Mutating a minibinder against a calcineurin-like phosphoesterase domain

The target was the calcineurin-like phosphoesterase domain-containing protein from Labilibaculum antarcticum.

Target sequence: MQLRLKSYLYKNIRLSGYGIVPPTPFTRKDYEARDLESDVIHPQKGAYFSTTTGIVKPIPSDYFITKPSIEEQLHNIDPKSSIWICHSPPYGGKLDVSWEQTHLGSKALTNQISKRQPILSLHGHIHESPMLSGTWIEKIGESYCINPGRNAQQLHAVIIELDEKGILYSLQHTVFGNCKW

Starting binder sequence: DRIVFLLFDDDDDDDDFPFLVLFAPKPTDNDEDFEPVVAAVASSSGNKKDTEKALAAFLRLLDDDERRR

Predicted structure:
């Protein structure tokens, strides 16, 4: 089993990274897992994963069952990490809105952000959400959660400024402008 | 001291390959030398064109004012 949860220390700021997302319509399943331990996944025809040697194989029937859920993995996130970099956005807000006007984020992530209250939670994956929902940033408790979005016409990025104690000074989106607090 | 990070999503829709990049300046105060601090969530195969645009936008923001302090 690949553990994709990592911790890193930069100038007294501890960061945790986690790249696994809930299941998608795409056939490559390397970076997908059940969101909640109770979820049941019915993979589409042609679902596959890559071996460590680069060979592509069909997923076995128990692929998602034997793989830890996002919920189980995020339970182990370092409680001292003040910045989280999680590819899936949190569920149900304004960061996970799809073209179909559905929510594609992780409920496990939303719950863990609520519990652990990082200073920042940084996301991506649902590229259309900021344009569709009208915002690239929202709070869960006191945590700032960010999805910069992406499109072909304009660079979407967020410039983050803080000090070594974790005090936020600036959050600026290259397209949508500055967050005010 | 101030810490500056640049966040952008380098995920290719066609590939469904998760790639989220966070850049930070090198400790030596070289404005031209940004390195990824953590590719904690994604592989190294990101879209170079978007990366170059993000760096250019970032460098322009650093140059536009007195906030270098």
């Amino acid at each position: 089993m690949q553990l994709r949860l990592k911790s890193y220390l930069y100038k007294n700021i501890r960061l945790s990274g986690y790249g696994i997302v809930p299941p998608t319509p795409f056939t490559r399943k390397d970076y997908e897992a059940r969101d909640l331990e109770s979820d049941v996944i019915h993979p589409q025809k042609g679902a596959y994963f890559s071996t460590t040697t680069g060979i592509v194989k069909p997923i076995p029937s128990d692929y998602f069952i034997t793989k830890p859920s996002i919920e189980e993995q995020l339970h182990n996130i370092d409680p001292k990490s003040s910045i989280w970099i999680c590819h899936s956005p949190p569920y149900g807000g304004k960061l996970d809105v799809s073209w179909e006007q559905t929510h594609l984020g992780s409920k496990a992530l939303t719950n863990q952000i609520s519990k652990r209250q990082p200073i920042l939670s940084l996301h991506g994956h649902i590229h259309e959400s900021p344009m569709l929902s009208g915002t690239w940033i929202e709070k869960i408790g006191e945590s700032y959660c960010i999805n910069p979005g992406r499109n072909a016409q304009q660079l979407h990025a967020v410039i983050i400024e803080l000090d070594e104690k974790g005090i936020l000074y600036s959050l600026q989106h290259t397209v949508f402008g500055n967050c005010k607090w | 001291d101030r810490i500056v990070f640049l966040l952008f999503d380098d995920d290719d829709d066609d590939d469904d390959f998760p790639f989220l990049v966070l850049f930070a300046p090198k400790p030596t105060d070289n404005d031209e030398d940004f390195e990824p601090v953590v590719a904690a969530v994604a592989s190294s195969s990101g879209n170079k064109k978007d990366t170059e645009k993000a760096l250019a936008a970032f460098l322009r923001l650093l140059d536009d004012d007195e906030r270098r302090r």

Every structure and every change in binding described here was predicted rather than measured.

With Ser43Gly in the binder, predicted binding held steady. Neither serine nor glycine made a lasting target contact from this loop position, so there was apparently little to lose. The starting design remained the running best.

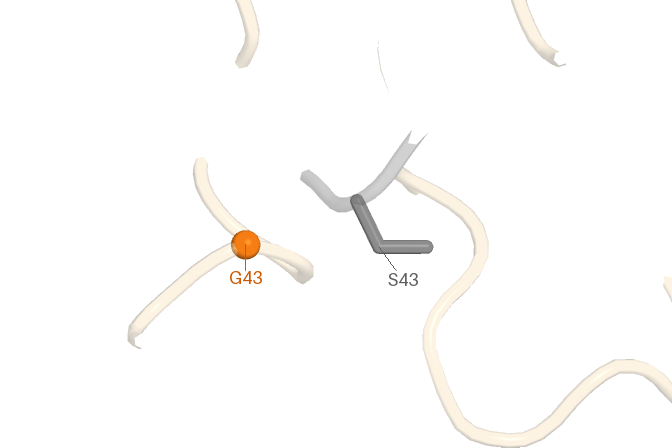
Ser43Gly, with the old side chain gray, the new one orange, and no target residue (blue in these close-ups) near enough to draw. In every panel, a dashed line is a polar contact in that particular model; only those that persist from model to model count as bonds in the text.

Given Asp11Ile/Val37Trp/Ala40Asn, the binder was expected to bind no differently. Asp11 had hydrogen bonded to target His87 and rested against His127, whereas isoleucine lay against target Arg150. Trp37 met target Tyr8 as valine had, and Asn40 lost alanine's faint contacts. Gains and losses may have cancelled, and the mutant was set aside.

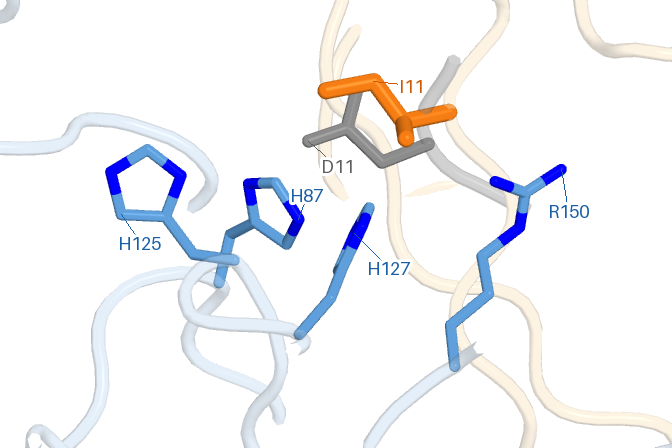
Asp11Ile with target His87, His125, His127 and Arg150.

Given Leu6Val, the model expected unaltered binding. Both side chains only grazed target Ala157, Val158 and Ile159, which suggested that this position in the binder's first strand could accept a smaller hydrophobic residue. Leucine stayed.

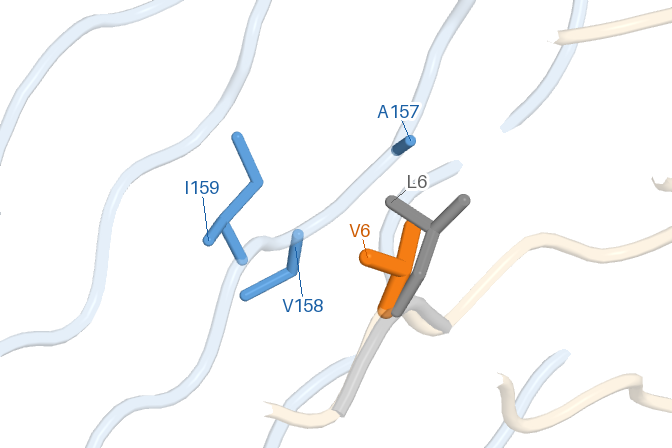
Leu6Val with target Ala157, Val158 and Ile159.

For the Phe5Glu mutant, predicted binding was far weaker than the running best's. Phe5 had nestled among target Tyr10, Ile83, Ile160 and Leu162 while its backbone hydrogen bonded to Ile160. With glutamate, the binder could not be placed reliably, probably because burying a charge among hydrophobic side chains is costly.

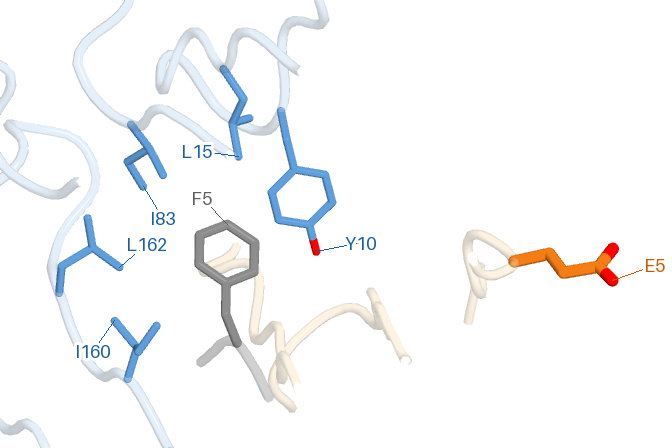
Phe5Glu laid onto the earlier pose, with target Tyr10, Leu15, Ile83, Ile160 and Leu162.

With Asp15Ser, modelled binding stayed level. Neither residue engaged the target consistently, so this loop charge seemed dispensable. The starting design was kept.

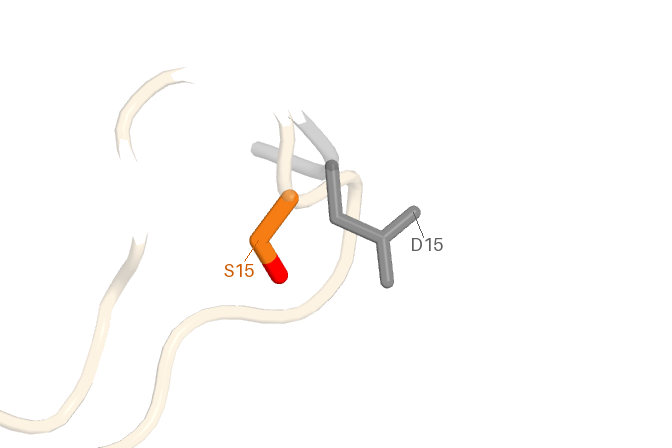
Asp15Ser, with no target residue close enough to draw.

Once given Phe17His/Ala39Leu/Ala42Gly, the binder was predicted to bind better. Phe17 had leaned on target Arg28 and Tyr31, while histidine stayed against Arg28 and added a hydrogen bond to it. Leu39, in the third strand, reached target Tyr8 and Leu15, which alanine had not. Position 42 made no steady contact either way. The hydrogen bond and the extra hydrophobic packing were both plausible contributors, though neither was tested alone. This mutant became the running best.

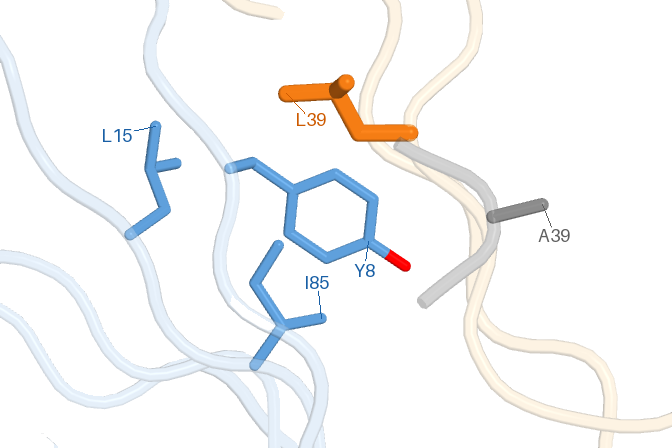
Ala39Leu with target Tyr8, Leu15 and Ile85.

Given Ala24Glu, the model expected diminished binding. Glutamate kept alanine's contact with target Tyr10 and even hydrogen bonded to it. Elsewhere, however, binder Asp10 lost its salt bridge to target Arg150, Asp13 its hydrogen bond to target His127, and Leu22 its contact with target Ile85. Fitting a larger residue into the second strand may have unsettled the rest of the interface.

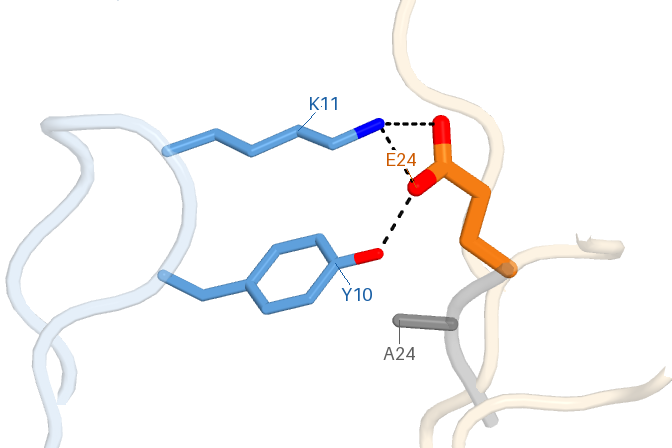
Ala24Glu with target Tyr10 and Lys11.

For Asp9Leu, expected binding was weaker than the running best's. Asp9, in the first strand, had hydrogen bonded to target His127 and the backbone of His125, and through its own backbone to Arg150. Leucine merely touched target Gly124 and His127, and binder Asp10 and Asp11 lost contacts too. This polar pocket appeared to need a hydrogen bond acceptor, which a leucine side chain cannot supply.

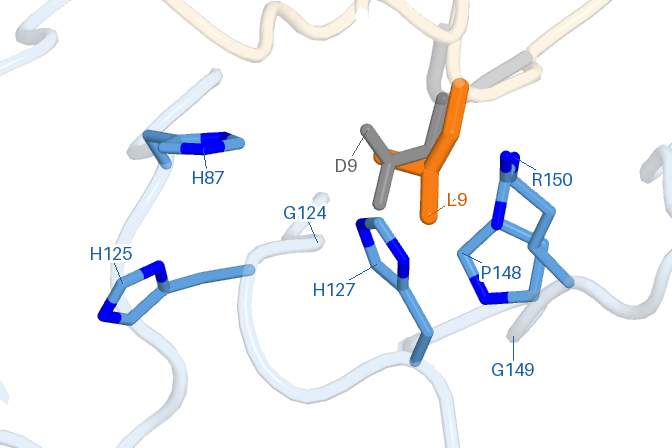
Asp9Leu with target His87, Gly124, His125, His127 and Arg150.

With His17Glu/Ala24Phe/Ser43Trp, predicted binding weakened. Glu17 traded histidine's hydrogen bond for a salt bridge with target Arg28, Phe24 remained against target Tyr10, and Trp43 added target Leu3 to serine's contact with Tyr31. These favorable-looking contacts did not explain the decline. Bulk at position 24 was a suspect, in light of Ala24Glu, but the three mutations could not be separated.

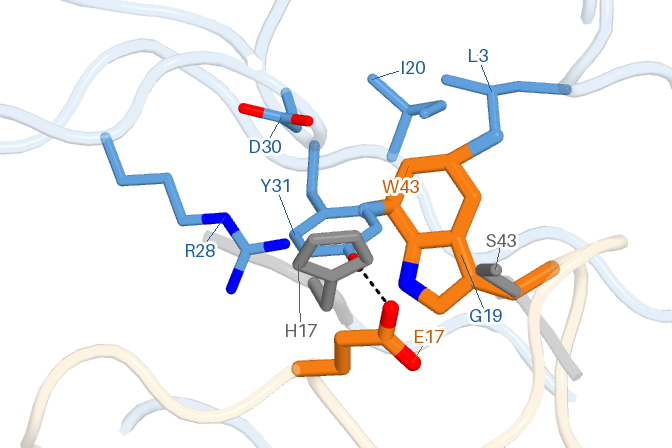
Ser43Trp and His17Glu, with the old binder laid onto the new pose, beside target Leu3, Arg28 and Tyr31.

When given Phe5Val, the binder was expected to bind worse. Valine preserved the backbone hydrogen bond and packing with target Ile160 but no longer reached Tyr10, Ile83 or Leu162, and the binder shifted on the target. Hydrophobicity alone seemed insufficient here, with the large ring needed to span the site.

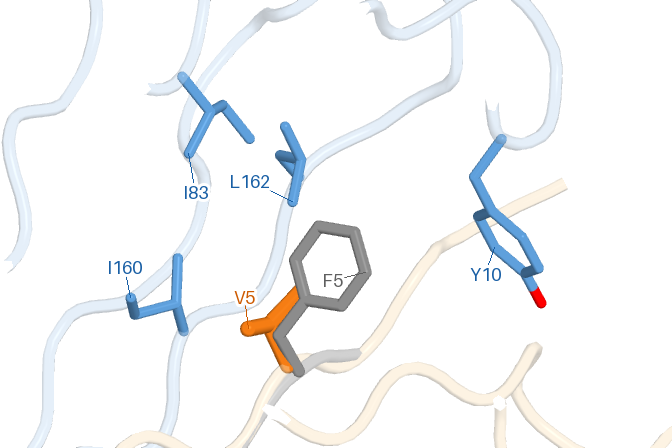
Phe5Val with target Tyr10, Ile83, Ile160 and Leu162.

Given Phe8Leu/Leu20Gly/Leu61Gly, the model expected poorer binding. Leu8 settled against target Ala157, where phenylalanine had only brushed His156. Gly20 gave up leucine's packing with target Ile85, His87 and His123, and Gly61 lost the helix's contact with target Ile159. The missing side chains were a likely cause, and glycine can also destabilize strands and helices, but no single mutation could be blamed.

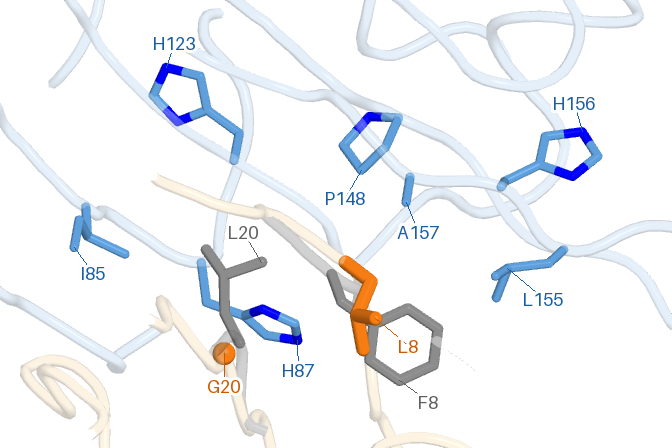
Leu20Gly and Phe8Leu with target Ile85, His87, His123, His156 and Ala157.

For Phe8Glu, predicted binding fell far below the running best's, and no dependable binding pose emerged. Phenylalanine's slight contact with target His156 could hardly account for this. Perhaps the ring supported the binder's own fold, or another negative charge was poorly tolerated beside its run of aspartates.

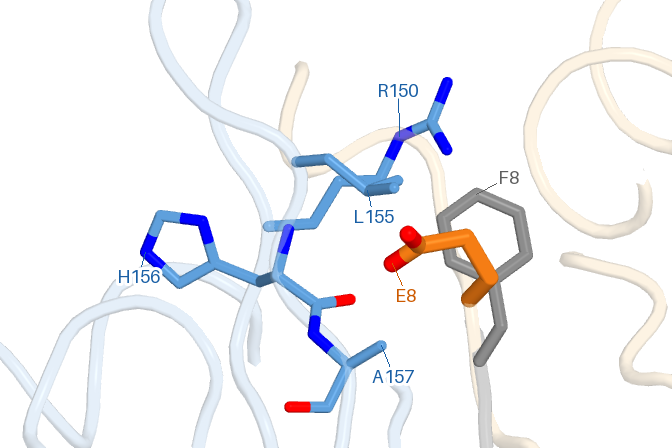
Phe8Glu laid onto the earlier pose, with target Arg150, Leu155, His156 and Ala157.

With Asp14Asn, predicted binding improved. Aspartate had only skimmed target Phe26, and asparagine had no steady partner. Elsewhere, binder His17 gained contact with target Tyr31 while Phe5 lost target Ile83. The contacts gave no clear reason, though removing a charge may have eased repulsion within this acidic loop. The mutation was carried forward into the new running best.

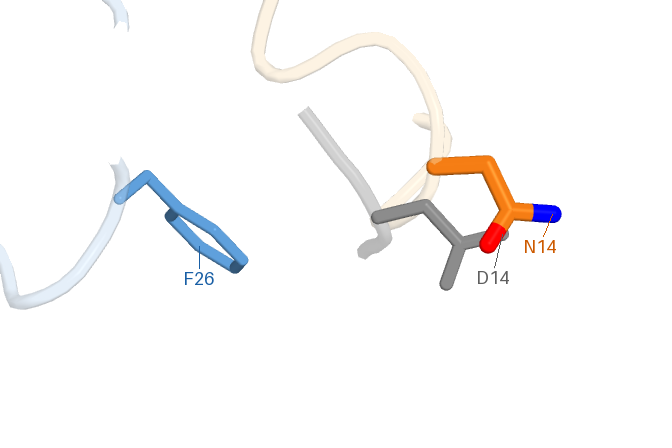
Asp14Asn with target Phe26.

If given Leu22Gln, the binder was predicted to bind far worse. Leu22 had packed from the second strand against target Ile85 and Leu122. Glutamine held neither, the binder moved, and its Asp10 lost the salt bridge to target Arg150. A polar amide was probably a poor match for that hydrophobic patch.

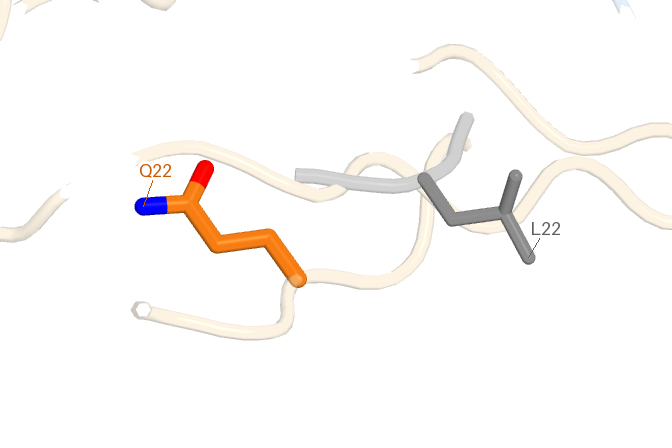
Leu22Gln, with the old binder laid onto the new pose and no target residue close enough to draw.

Given Ser44Asp, the model expected improved binding. Neither residue made a lasting target contact from this loop, although binder Ser43 took over from His17 in touching target Tyr31. A change in loop shape or a longer-range electrostatic attraction was possible, but the contacts left the gain unexplained. This mutant became the running best.

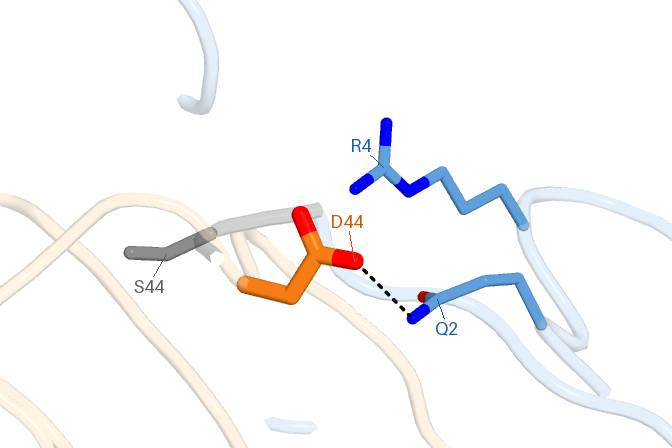
Ser44Asp with target Gln2 and Arg4.

For Phe5Leu/Leu20Val/Lys49Ala, expected binding was far weaker than the running best's. Leu5 kept the backbone hydrogen bond and its contact with target Leu162 but no longer packed against Tyr10 or Ile160. Val20 retained leucine's partners, and Ala49 lost only a glancing contact with target Arg150. Binder Asp10 and Asp13 also lost their salt bridges to that arginine. The result fitted the earlier Phe5 mutants, although the other two mutations may have contributed.

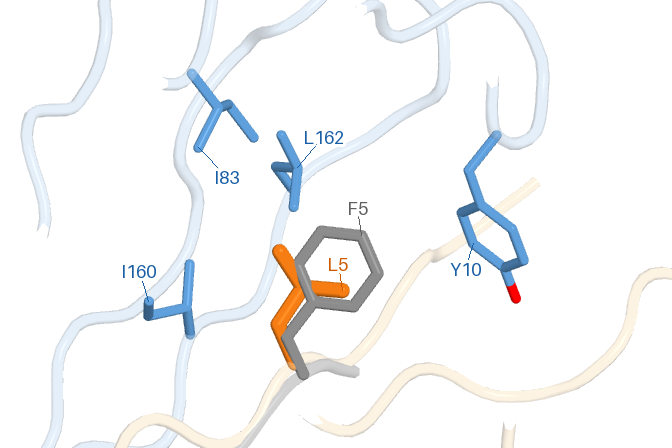
Phe5Leu with target Tyr10, Ile83, Ile160 and Leu162.

With Ala24Val, predicted binding weakened sharply. Valine touched target Tyr10 just as alanine had, yet binder Asp13 lost its salt bridge to target Arg150, Leu39 left target Leu15, and Asp50 left target Leu155. Every replacement tried for Ala24 was larger, suggesting a tight space, though the contacts did not show why valine fared worse than glutamate.

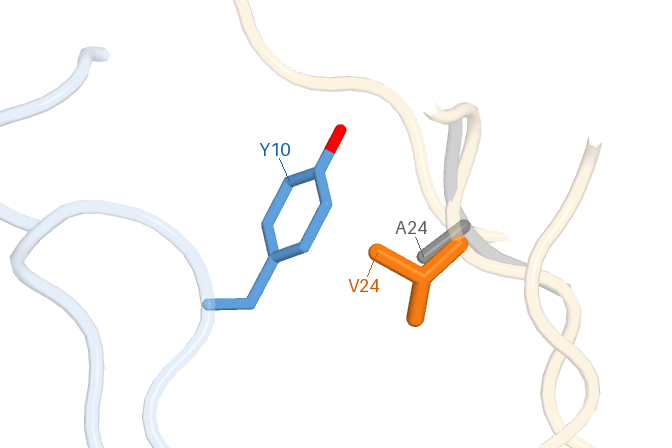
Ala24Val with target Tyr10.

Once given Arg2Val/Asp16Phe/Ser43Thr, the binder was expected to bind far worse. Val2 still touched target Tyr169 but could not form arginine's salt bridge with Glu161. Phe16 removed a negative charge near target Glu32 and packed against Val21, Phe26 and His125, while Thr43 lost serine's contact with target Tyr31. The lost salt bridge may have mattered, but the mutations' separate effects remained unknown.

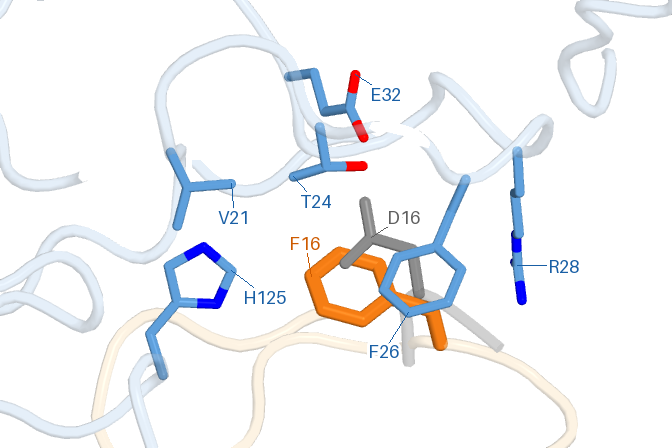
Asp16Phe with target Val21, Phe26, Glu32 and His125.

The best design overall was the Ser44Asp mutant, which carried Asp14Asn/Phe17His/Ala39Leu/Ala42Gly/Ser44Asp relative to the start. Its predicted binding was far better than the starting design's, and its interface was modelled with confidence.

Final binder sequence: DRIVFLLFDDDDDNDDHPFLVLFAPKPTDNDEDFEPVVLAVGSDSGNKKDTEKALAAFLRLLDDDERRR

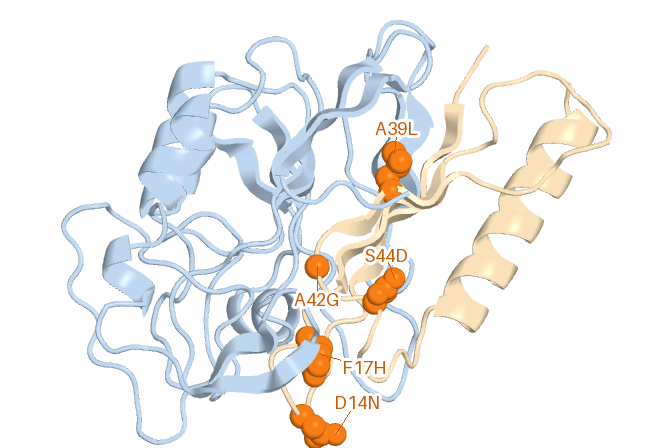
The final complex, with the target pale blue, the binder pale orange and the side chains that differ from the start as orange spheres.

Taken together, the predictions favored a binder whose first strand paired with the target's, through backbone hydrogen bonds from Ile3, Phe5 and Leu7 to target Leu162, Ile160 and Val158. They favored a large aromatic ring at binder position 5, leucine at 22 against target Ile85 and Leu122, and a small alanine at 24 beside target Tyr10. Phe8 was worth keeping despite its modest contacts. On the polar side, they favored Asp9 hydrogen bonding to target His125 and His127, with binder Asp10, Asp13 and Asp50 forming salt bridges to target Arg150.

Support for binder His17 at target Arg28, Leu39 at target Tyr8 and Leu15, Leu20 at target Ile85, and Arg2 at target Glu161 came only from combined mutations. Binder Asn14 and Asp44 each helped in the predictions without a steady target contact. The changes to avoid were a negative charge at binder position 5 or 8, a smaller side chain at 5, a hydrophobic one at 9, a polar one at 22, and anything larger than alanine at 24.